Researcher: This site on an FCP1 homology domain-containing protein, from a marine metagenome, mixes exposed hydrophobic side chains with charged ones. How does a binder cover the former while satisfying the latter?

The target is: MITFKEFKKLNKNDITIFCDMDGVLTNFLGGIARHLGKKEFEQGDIDKVLLTDAGTSKGWWLALDPLPDQKTLWKYISQYNIEILSACPSICRNDKAVMEGKKAWVKKHCKPSPSKVNIVQRRDKRKFAAPNHILIDDHIRNTKDFESAGGLGIVHKSAIKTIKELKGMISG

The starting 78-residue minibinder is: HEFSDAQERELALYLIERRAADPAYVRRPRIDEDGRGQLVSGPPEVLAQSGQSSYEPLYDDDPEELDAELLAIYDELT

Co-folded model of the target and the binder:
């Protein structure tokens, strides 16, 4: 199968993969559902959790479960130079608590460790773009911004699908 | 303007409640067993989009607008 990304297949030793956390590695919406005690809720409910408990608590982020396919994804991508690239939501007013919680989560659940853990504002993810940089992110807006800035994006839906896309982009 | 943590929280809760009353703001994620959300309702333009997460973080494209809106609410209430 030919994709337009395959016309410029990347060398395995020259790439860096930037991996999102929420909705890619962490069960973020499951954490919201657990906090609220219900499986259906509004965006405003999420905003309130982020403003209050999640926005002020390292423990809230550390306590998130991995998604069921987190280990499958991490095992495959950790063969490359792998960095975390995750957003601290603007409504989370204690960004240090969020950052510490996310870093602790990575230390607990991502073996082997990534080479770097970058926790930034969502709009700044595109600053990490380069021709040999691949962003794995469940938000198409983030991958489109990254591509517009010169990088490559994968809109994450599952470990299996993301691994298939990566195999199509990378030689070796 | 610098708000205390308690003031900022109260102003932000007020902002969220006002936005929740706006029909254009409503998004309703439903959680599957894997924690992946799907929209079950929302504005038509959001429902038509593919590959987008079920949750859209508030003010993440313009964090300075959040600060400005909190100040505007403070001025309105005092």
């Amino acid at each position: 199968m030919i994709t337009f990304k395959e016309f410029k297949k990347l060398n395995k030793n020259d790439i860096t993969i930037f991996c999102d956390m929420d909705g890619v590695l962490t069960n973020f919406l499951g954490g919201i559902a657990r906090h609220l005690g219900k499986k259906e809720f509004e965006q405003g409910d999420i905003d309130k959790v982020l403003l209050t408990d999640a926005g002020t608590s390292k423990g809230w982020w550390l306590a998130l479960d991995p998604l069921p396919d987190q280990k499958t994804l991490w095992k495959y991508i950790s063969q490359y130079n792998i960095e975390i690239l995750s957003a601290c939501p603007s409504i989370c007013r204690n960004d240090k608590a969020v950052m510490e919680g996310k870093k602790a989560w990575v230390k607990k659940h991502c073996k082997p460790s990534p080479s770097k853990v970058n926790i930034v504002q969502r709009r700044d993810k595109r600053k990490f773009a380069a021709p040999n940089h691949i962003l794995i992110d469940d938000h198409i807006r983030n991958t489109k911004d990254f591509e517009s800035a010169g990088g490559l994006g994968i809109v994450h839906k599952s470990a299996i699908k993301t691994i298939k896309e990566l195999k199509g982009m990378i030689s070796g | 303007h610098e708000f205390s943590d308690a003031q900022e929280r109260e102003l932000a809760l007020y902002l969220i409640e006002r936005r929740a009353a706006d029909p254009a703001y409503v998004r309703r994620p439903r959680i599957d067993e894997d924690g992946r959300g799907q929209l079950v309702s929302g504005p038509p333009e959001v429902l038509a989009q593919s590959g987008q997460s079920s949750y859209e973080p508030l003010y993440d494209d313009d964090p300075e607008e959040l600060d400005a809106e909190l100040l505007a609410i403070y001025d309105e209430l005092t």

Modeller: All structures and binding effects here are predicted from modelled interfaces, not measured. Each candidate is compared with the baseline, the best binder so far.

Researcher: Is binding better after Ser50Ala and Asp61Leu?

Modeller: Not better; predicted binding is about unchanged, so the baseline stays. Both substitutions lie in a loop. Position 50 has no lasting contact either way, while 61 trades a salt bridge with target Arg141 for a backbone hydrogen bond to target Ser90.

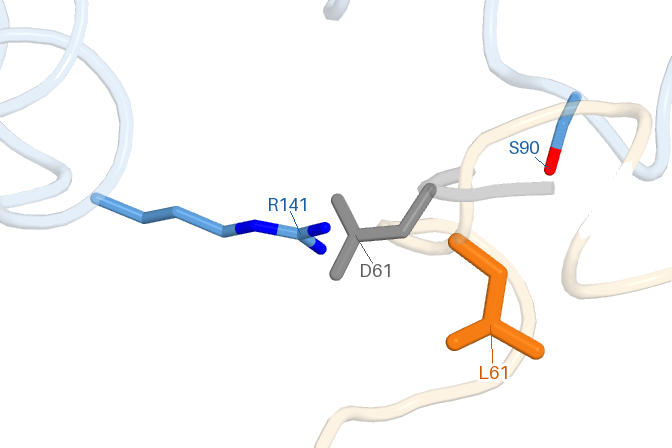
Asp61Leu near target Ser90 and Arg141, with the old side chain gray, the new orange and target residues blue. The close-ups each come from a single predicted structure, whose polar contacts are dashed; the description keeps to bonds found in a majority of the models.

Researcher: Do Glu17Gly and Arg36Lys make a better or worse binder?

Modeller: A far worse one, by prediction, with no reliable placement. Glu17, in the first helix, pairs with target Lys48; Arg36, in the second strand, pairs with target Asp69 and rests against its Leu67. Glycine removes one charge and lysine shortens the other's reach; either could matter.

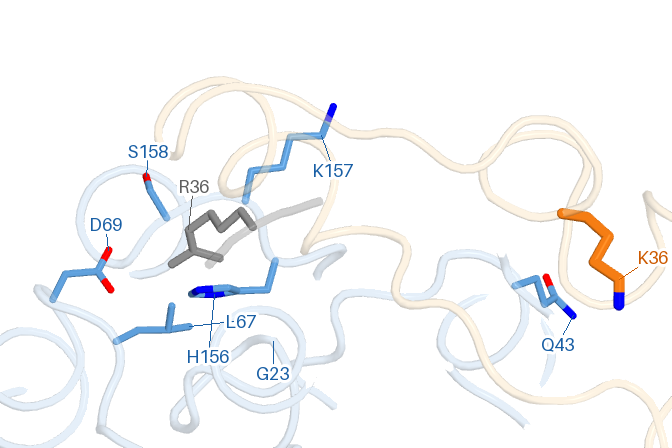
Arg36Lys overlaid on the earlier pose, near target Leu67 and Asp69.

Researcher: What happens to affinity with Arg28Gln, Gly35Arg and Pro57Ser?

Modeller: Predicted affinity falls sharply, and the pose becomes uncertain. Glutamine cannot keep the first strand's salt bridge to target Glu42, and arginine adds bulk where Gly35 skims target Asn27 and Gly30. Pro57 only grazes the target. The blame cannot be separated.

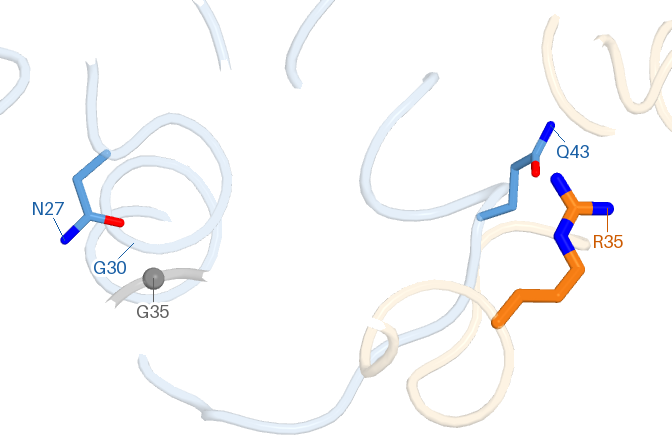
Gly35Arg overlaid on the earlier pose, near target Asn27 and Gly30.

Researcher: How would you classify Glu17Arg with Tyr55Phe?

Modeller: Strongly affinity-reducing in the model, without a dependable pose. Arginine puts a positive charge opposite target Lys48, and phenylalanine lacks the hydroxyl that loop residue Tyr55 offers target Asp47. Charge repulsion is a plausible cause, though not isolated.

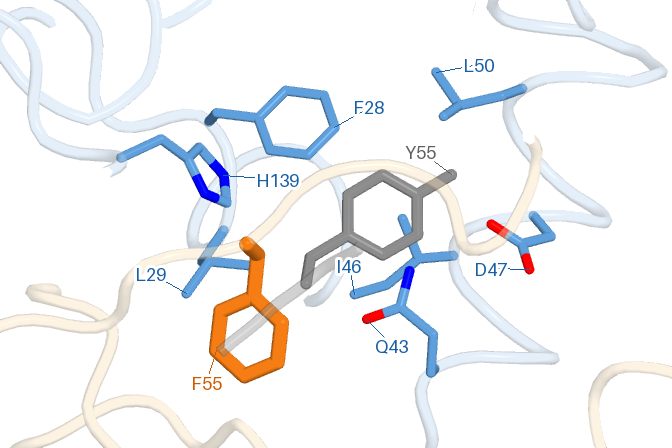
Tyr55Phe among target Gln43, Ile46, Asp47 and Leu50.

Researcher: True or false: Arg28Lys, Pro29Phe and Tyr59Gln change binding very little.

Modeller: False; predicted binding improves greatly, giving a new baseline. Phe29 keeps proline's backbone hydrogen bond with target Phe41 and extends its packing to target Leu29, Gln43 and Ile46, plausibly burying more hydrophobic surface. Lys28 touches target Glu42 without the salt bridge, and Gln59's backbone bonds to target Ser90. The three share the credit.

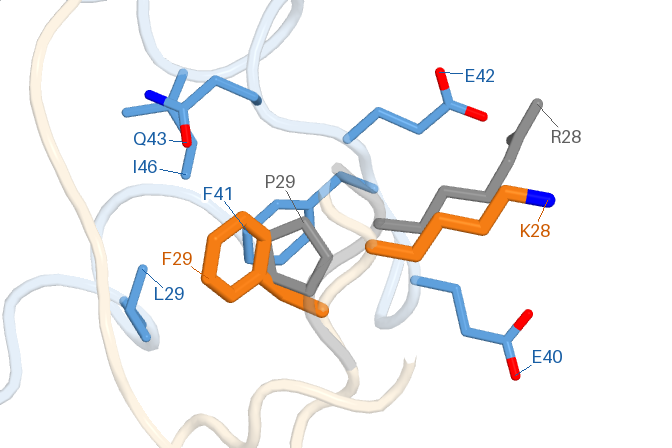
Pro29Phe and Arg28Lys beside target Leu29, Phe41, Glu42 and Ile46.

Researcher: Is binding impaired by Glu8Phe and Tyr55Ser?

Modeller: Not at all; it is predicted to improve, and both carry forward. In the first helix, Phe8 gives up a salt bridge with target Arg93 but lies against both that residue and target Leu51. Ser55 surrenders tyrosine's broad packing and hydrogen bond, so those are dispensable here. Meanwhile, binder Asp62 gains salt bridges with target Arg122 and Arg141.

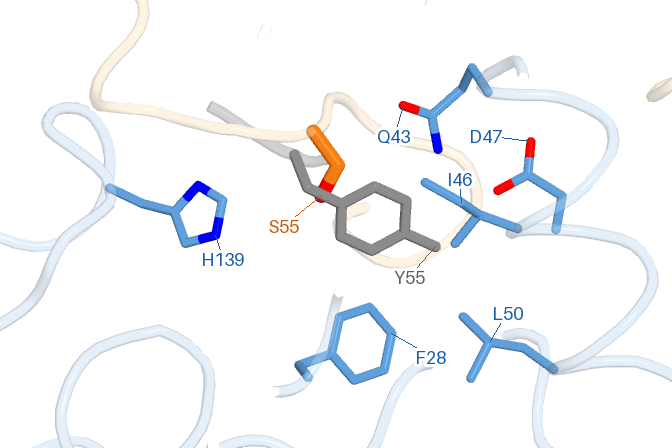
Tyr55Ser near target Phe28, Ile46, Asp47 and His139.

Researcher: Is binding better after Phe8Tyr, Gly37Leu and Leu66Val?

Modeller: No, it is predicted to be much worse, although Tyr8 adds a hydrogen bond to target Ile91's backbone. Leu37 finds no stable contact. In the third helix, shorter Val66 loses leucine's packing against target Ser90 and Ile91, which may be costly.

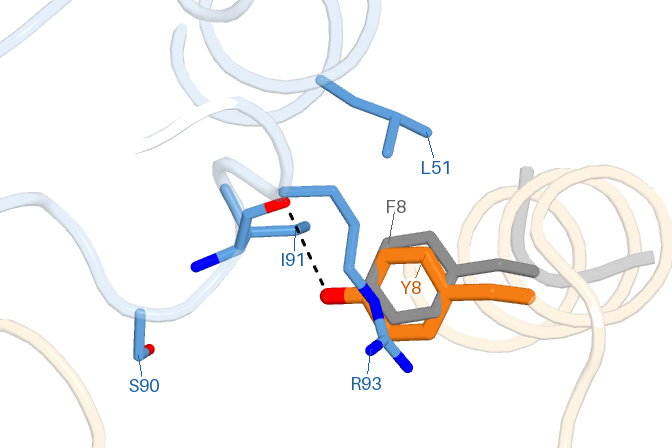
Phe8Tyr beside target Leu51, Ile91 and Arg93.

Researcher: Better or worse with Arg9Phe, Ser54Glu and Asp62Glu?

Modeller: Worse, by prediction, and the binder shifts. Phe9 extends from target Leu51 to Thr52 and Arg93, but Glu54 loses touch with target Leu29. Glu62 loses aspartate's contacts with target Arg122, Arg123 and Arg141, so keeping the charge does not guarantee the pairing.

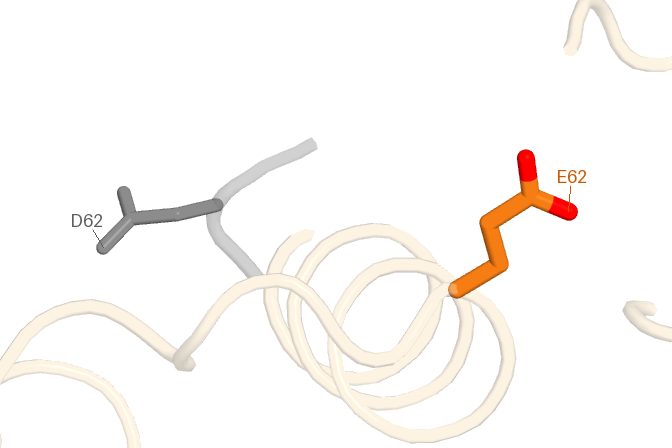
Asp62Glu with the old binder overlaid on the new pose, and no target residue close enough to draw.

Researcher: What do Phe29Tyr, Ser55Arg and Gln59Tyr do to affinity?

Modeller: Predicted affinity holds steady, and the baseline stands. Tyr29 keeps the ring's contacts and adds a hydrogen bond to target Gln43, suggesting either aromatic fits. Arg55 holds onto nothing, while position 59 exchanges packing on target Leu50 for a backbone bond to target Ser90.

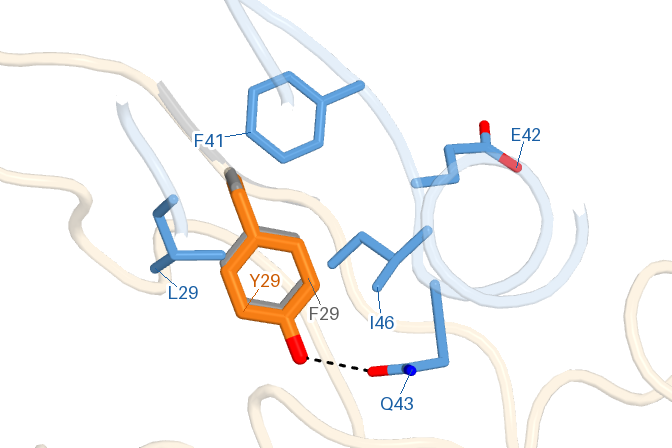
Phe29Tyr among target Leu29, Phe41, Gln43 and Ile46.

Researcher: How would you classify Gln49His, Ser50Ala and Asp61Leu?

Modeller: Affinity-enhancing in the model, so all three join the baseline. The contacts explain little: position 49 still grazes target Ile140, Ala50 loses a faint touch on target Lys157, and 61 keeps its backbone bond to target Ser90. Binder Gln59 gains a hydrogen bond to target Gln43. Ser50Ala with Asp61Leu was neutral earlier, so His49 or the changed background may matter.

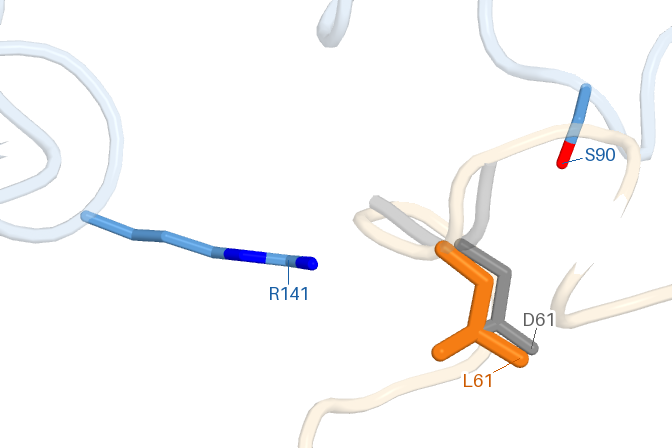
Asp61Leu near target Ser90 and Arg141.

Researcher: True or false: Asp5Val, His49Asn and Asp62Asn change binding very little.

Modeller: True, as predicted, so none is kept. Val5 loses a salt bridge with target Arg93, and Asn49 settles against target Ile140. Asn62 still touches target Arg123 but loses both salt bridges. Binder Glu56 now pairs with target Arg141, perhaps compensating.

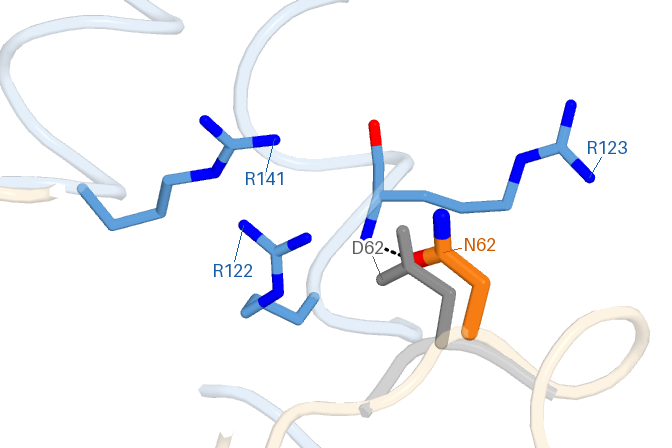
Asp62Asn beside target Arg122, Arg123 and Arg141.

Researcher: Is binding impaired by Phe8Gln and Arg27Ser?

Modeller: Yes, severely, in the prediction. Polar Gln8 no longer covers target Leu51 and Arg93. Ser27, just before the first strand, keeps its backbone bond with target Gln43 but loses the packing there. Both leave surface uncovered, a likely cost.

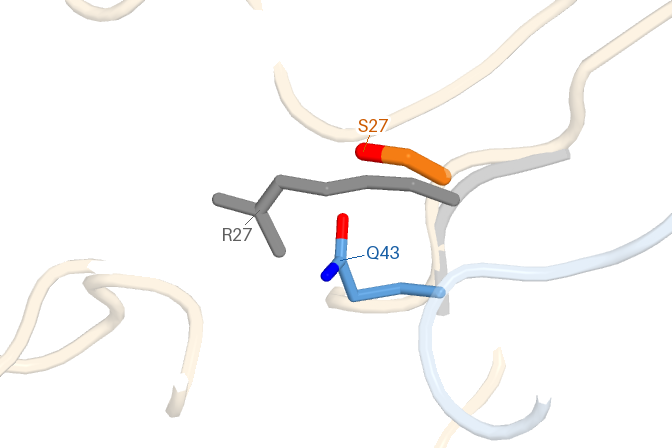
Arg27Ser beside target Gln43.

Researcher: Is binding better after Phe29Ile, Gly37Ile and Asp62Tyr?

Modeller: No, predicted binding is far worse. Ile29 retains only target Phe41 among the ring's partners, suggesting that hydrophobicity without reach is insufficient. Ile37 meets target Leu29, but binder Gly35 loses its backbone bond to target Asn27. Tyr62 replaces salt bridges with packing and a hydrogen bond to target Asp145.

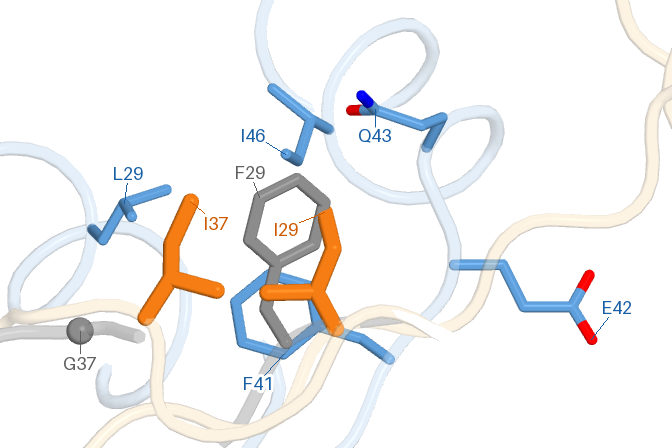
Phe29Ile and Gly37Ile near target Leu29, Phe41 and Ile46.

Researcher: Do Arg30Ile and Leu66Ala make a better or worse binder?

Modeller: A much worse one in the model, with a displaced pose. Ile30 still touches target Glu40, though without a complementary charge. Ala66 bonds to target Ser90 through its backbone but loses target Ile91. Both candidates that shorten Leu66 fare badly, hinting that its length matters.

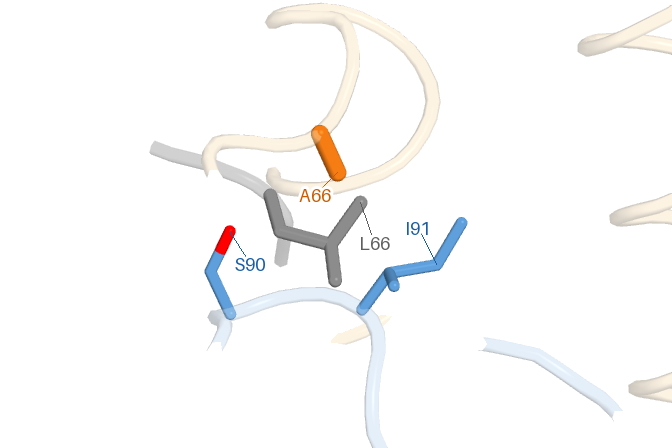
Leu66Ala near target Ser90 and Ile91, with the old binder overlaid on the new pose.

Researcher: What happens to affinity with Phe8Tyr, Ala12Val and Arg27Leu?

Modeller: Predicted affinity falls. Tyr8 again bonds to target Ile91's backbone, Val12 still meets target Leu51, and Leu27 keeps its contacts with target Gln43. These contacts don't explain the decline, though binder Gln59 and Pro63 lose some elsewhere.

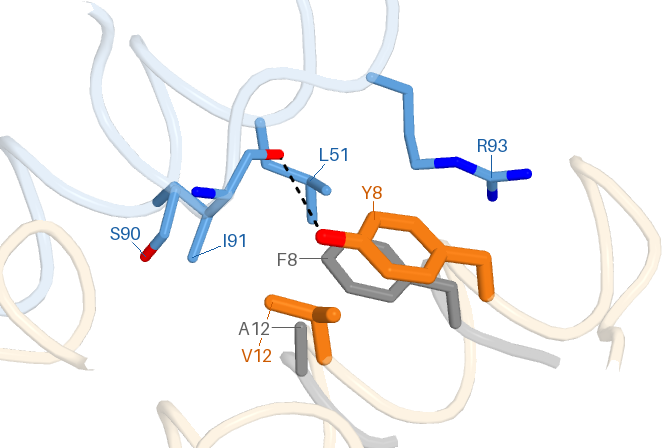
Phe8Tyr and Ala12Val near target Leu51, Ile91 and Arg93.

Researcher: How would you classify Lys28Asn, Glu56Gln and Pro57Trp?

Modeller: Affinity-reducing, by prediction. Shorter, uncharged Asn28 only brushes target Glu42. Gln56 reaches target His139, but Trp57 gives up proline's packing on target Gln43 and scarcely touches that histidine. Its extra bulk seems to buy nothing.

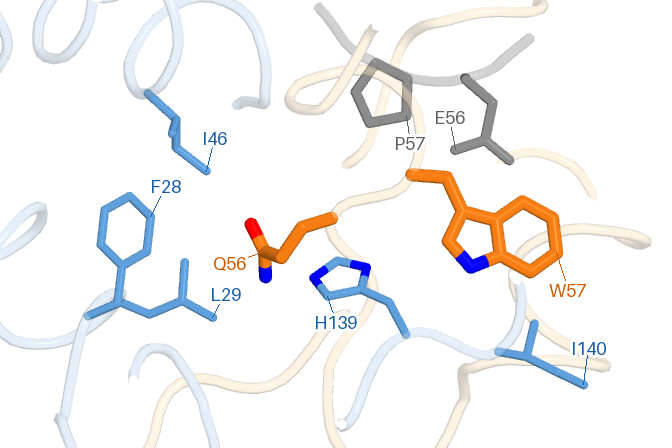
Pro57Trp and Glu56Gln near target His139 and Ile140, with the old binder overlaid on the new pose.

Researcher: True or false: Gln59Leu, Leu61Asp and Asp62Leu change binding very little.

Modeller: False; predicted binding deteriorates greatly, and the pose moves. Leu59 touches target Ile91 but loses hydrogen bonds to target Gln43 and Asp47. Leu62 makes no lasting contact, while Asp61 takes over the salt bridges to target Arg122 and Arg141. Those pairings alone appear insufficient to hold the loop in place.

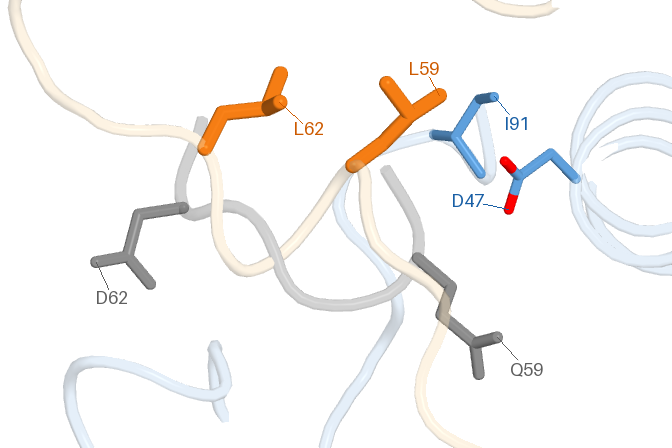
Gln59Leu and Asp62Leu with target Asp47 and Ile91, the old binder overlaid on the new pose.

Researcher: Which design is best overall?

Modeller: The one carrying Glu8Phe, Arg28Lys, Pro29Phe, Gln49His, Ser50Ala, Tyr55Ser, Tyr59Gln and Asp61Leu. It is predicted to bind far better than the start, with a confidently modelled interface.

Its sequence is: HEFSDAQFRELALYLIERRAADPAYVRKFRIDEDGRGQLVSGPPEVLAHAGQSSSEPLQDLDPEELDAELLAIYDELT

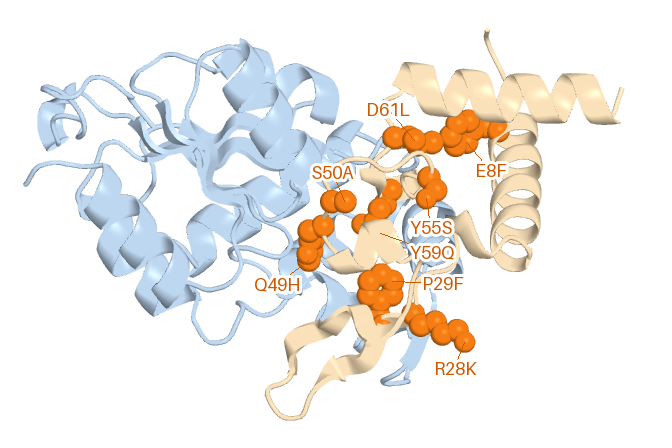
The final complex, with the target pale blue, the binder pale orange and side chains that differ from the start as orange spheres.

Researcher: What does this target want from a binder?

Modeller: The predictions favor an aromatic ring at binder position 29, spanning target Leu29, Phe41 and Ile46, within a strand whose backbone bonds to the target. They favor phenylalanine at 8 over target Leu51 and Arg93, and leucine at 66 against target Ile91. Around these, the best design places Glu17 opposite target Lys48, Arg36 opposite target Asp69, and acidic residues at 62, 64 and 65 facing the target's arginines, although Asp62's charge can be spared in at least one combination.

Because substitutions come in groups, individual rules remain inferences. With that caution, the predictions argue against shrinking 29 or 66, putting glutamine or tyrosine at 8, removing the acid at 17, and replacing Gly35 or Gly37 with bulky side chains.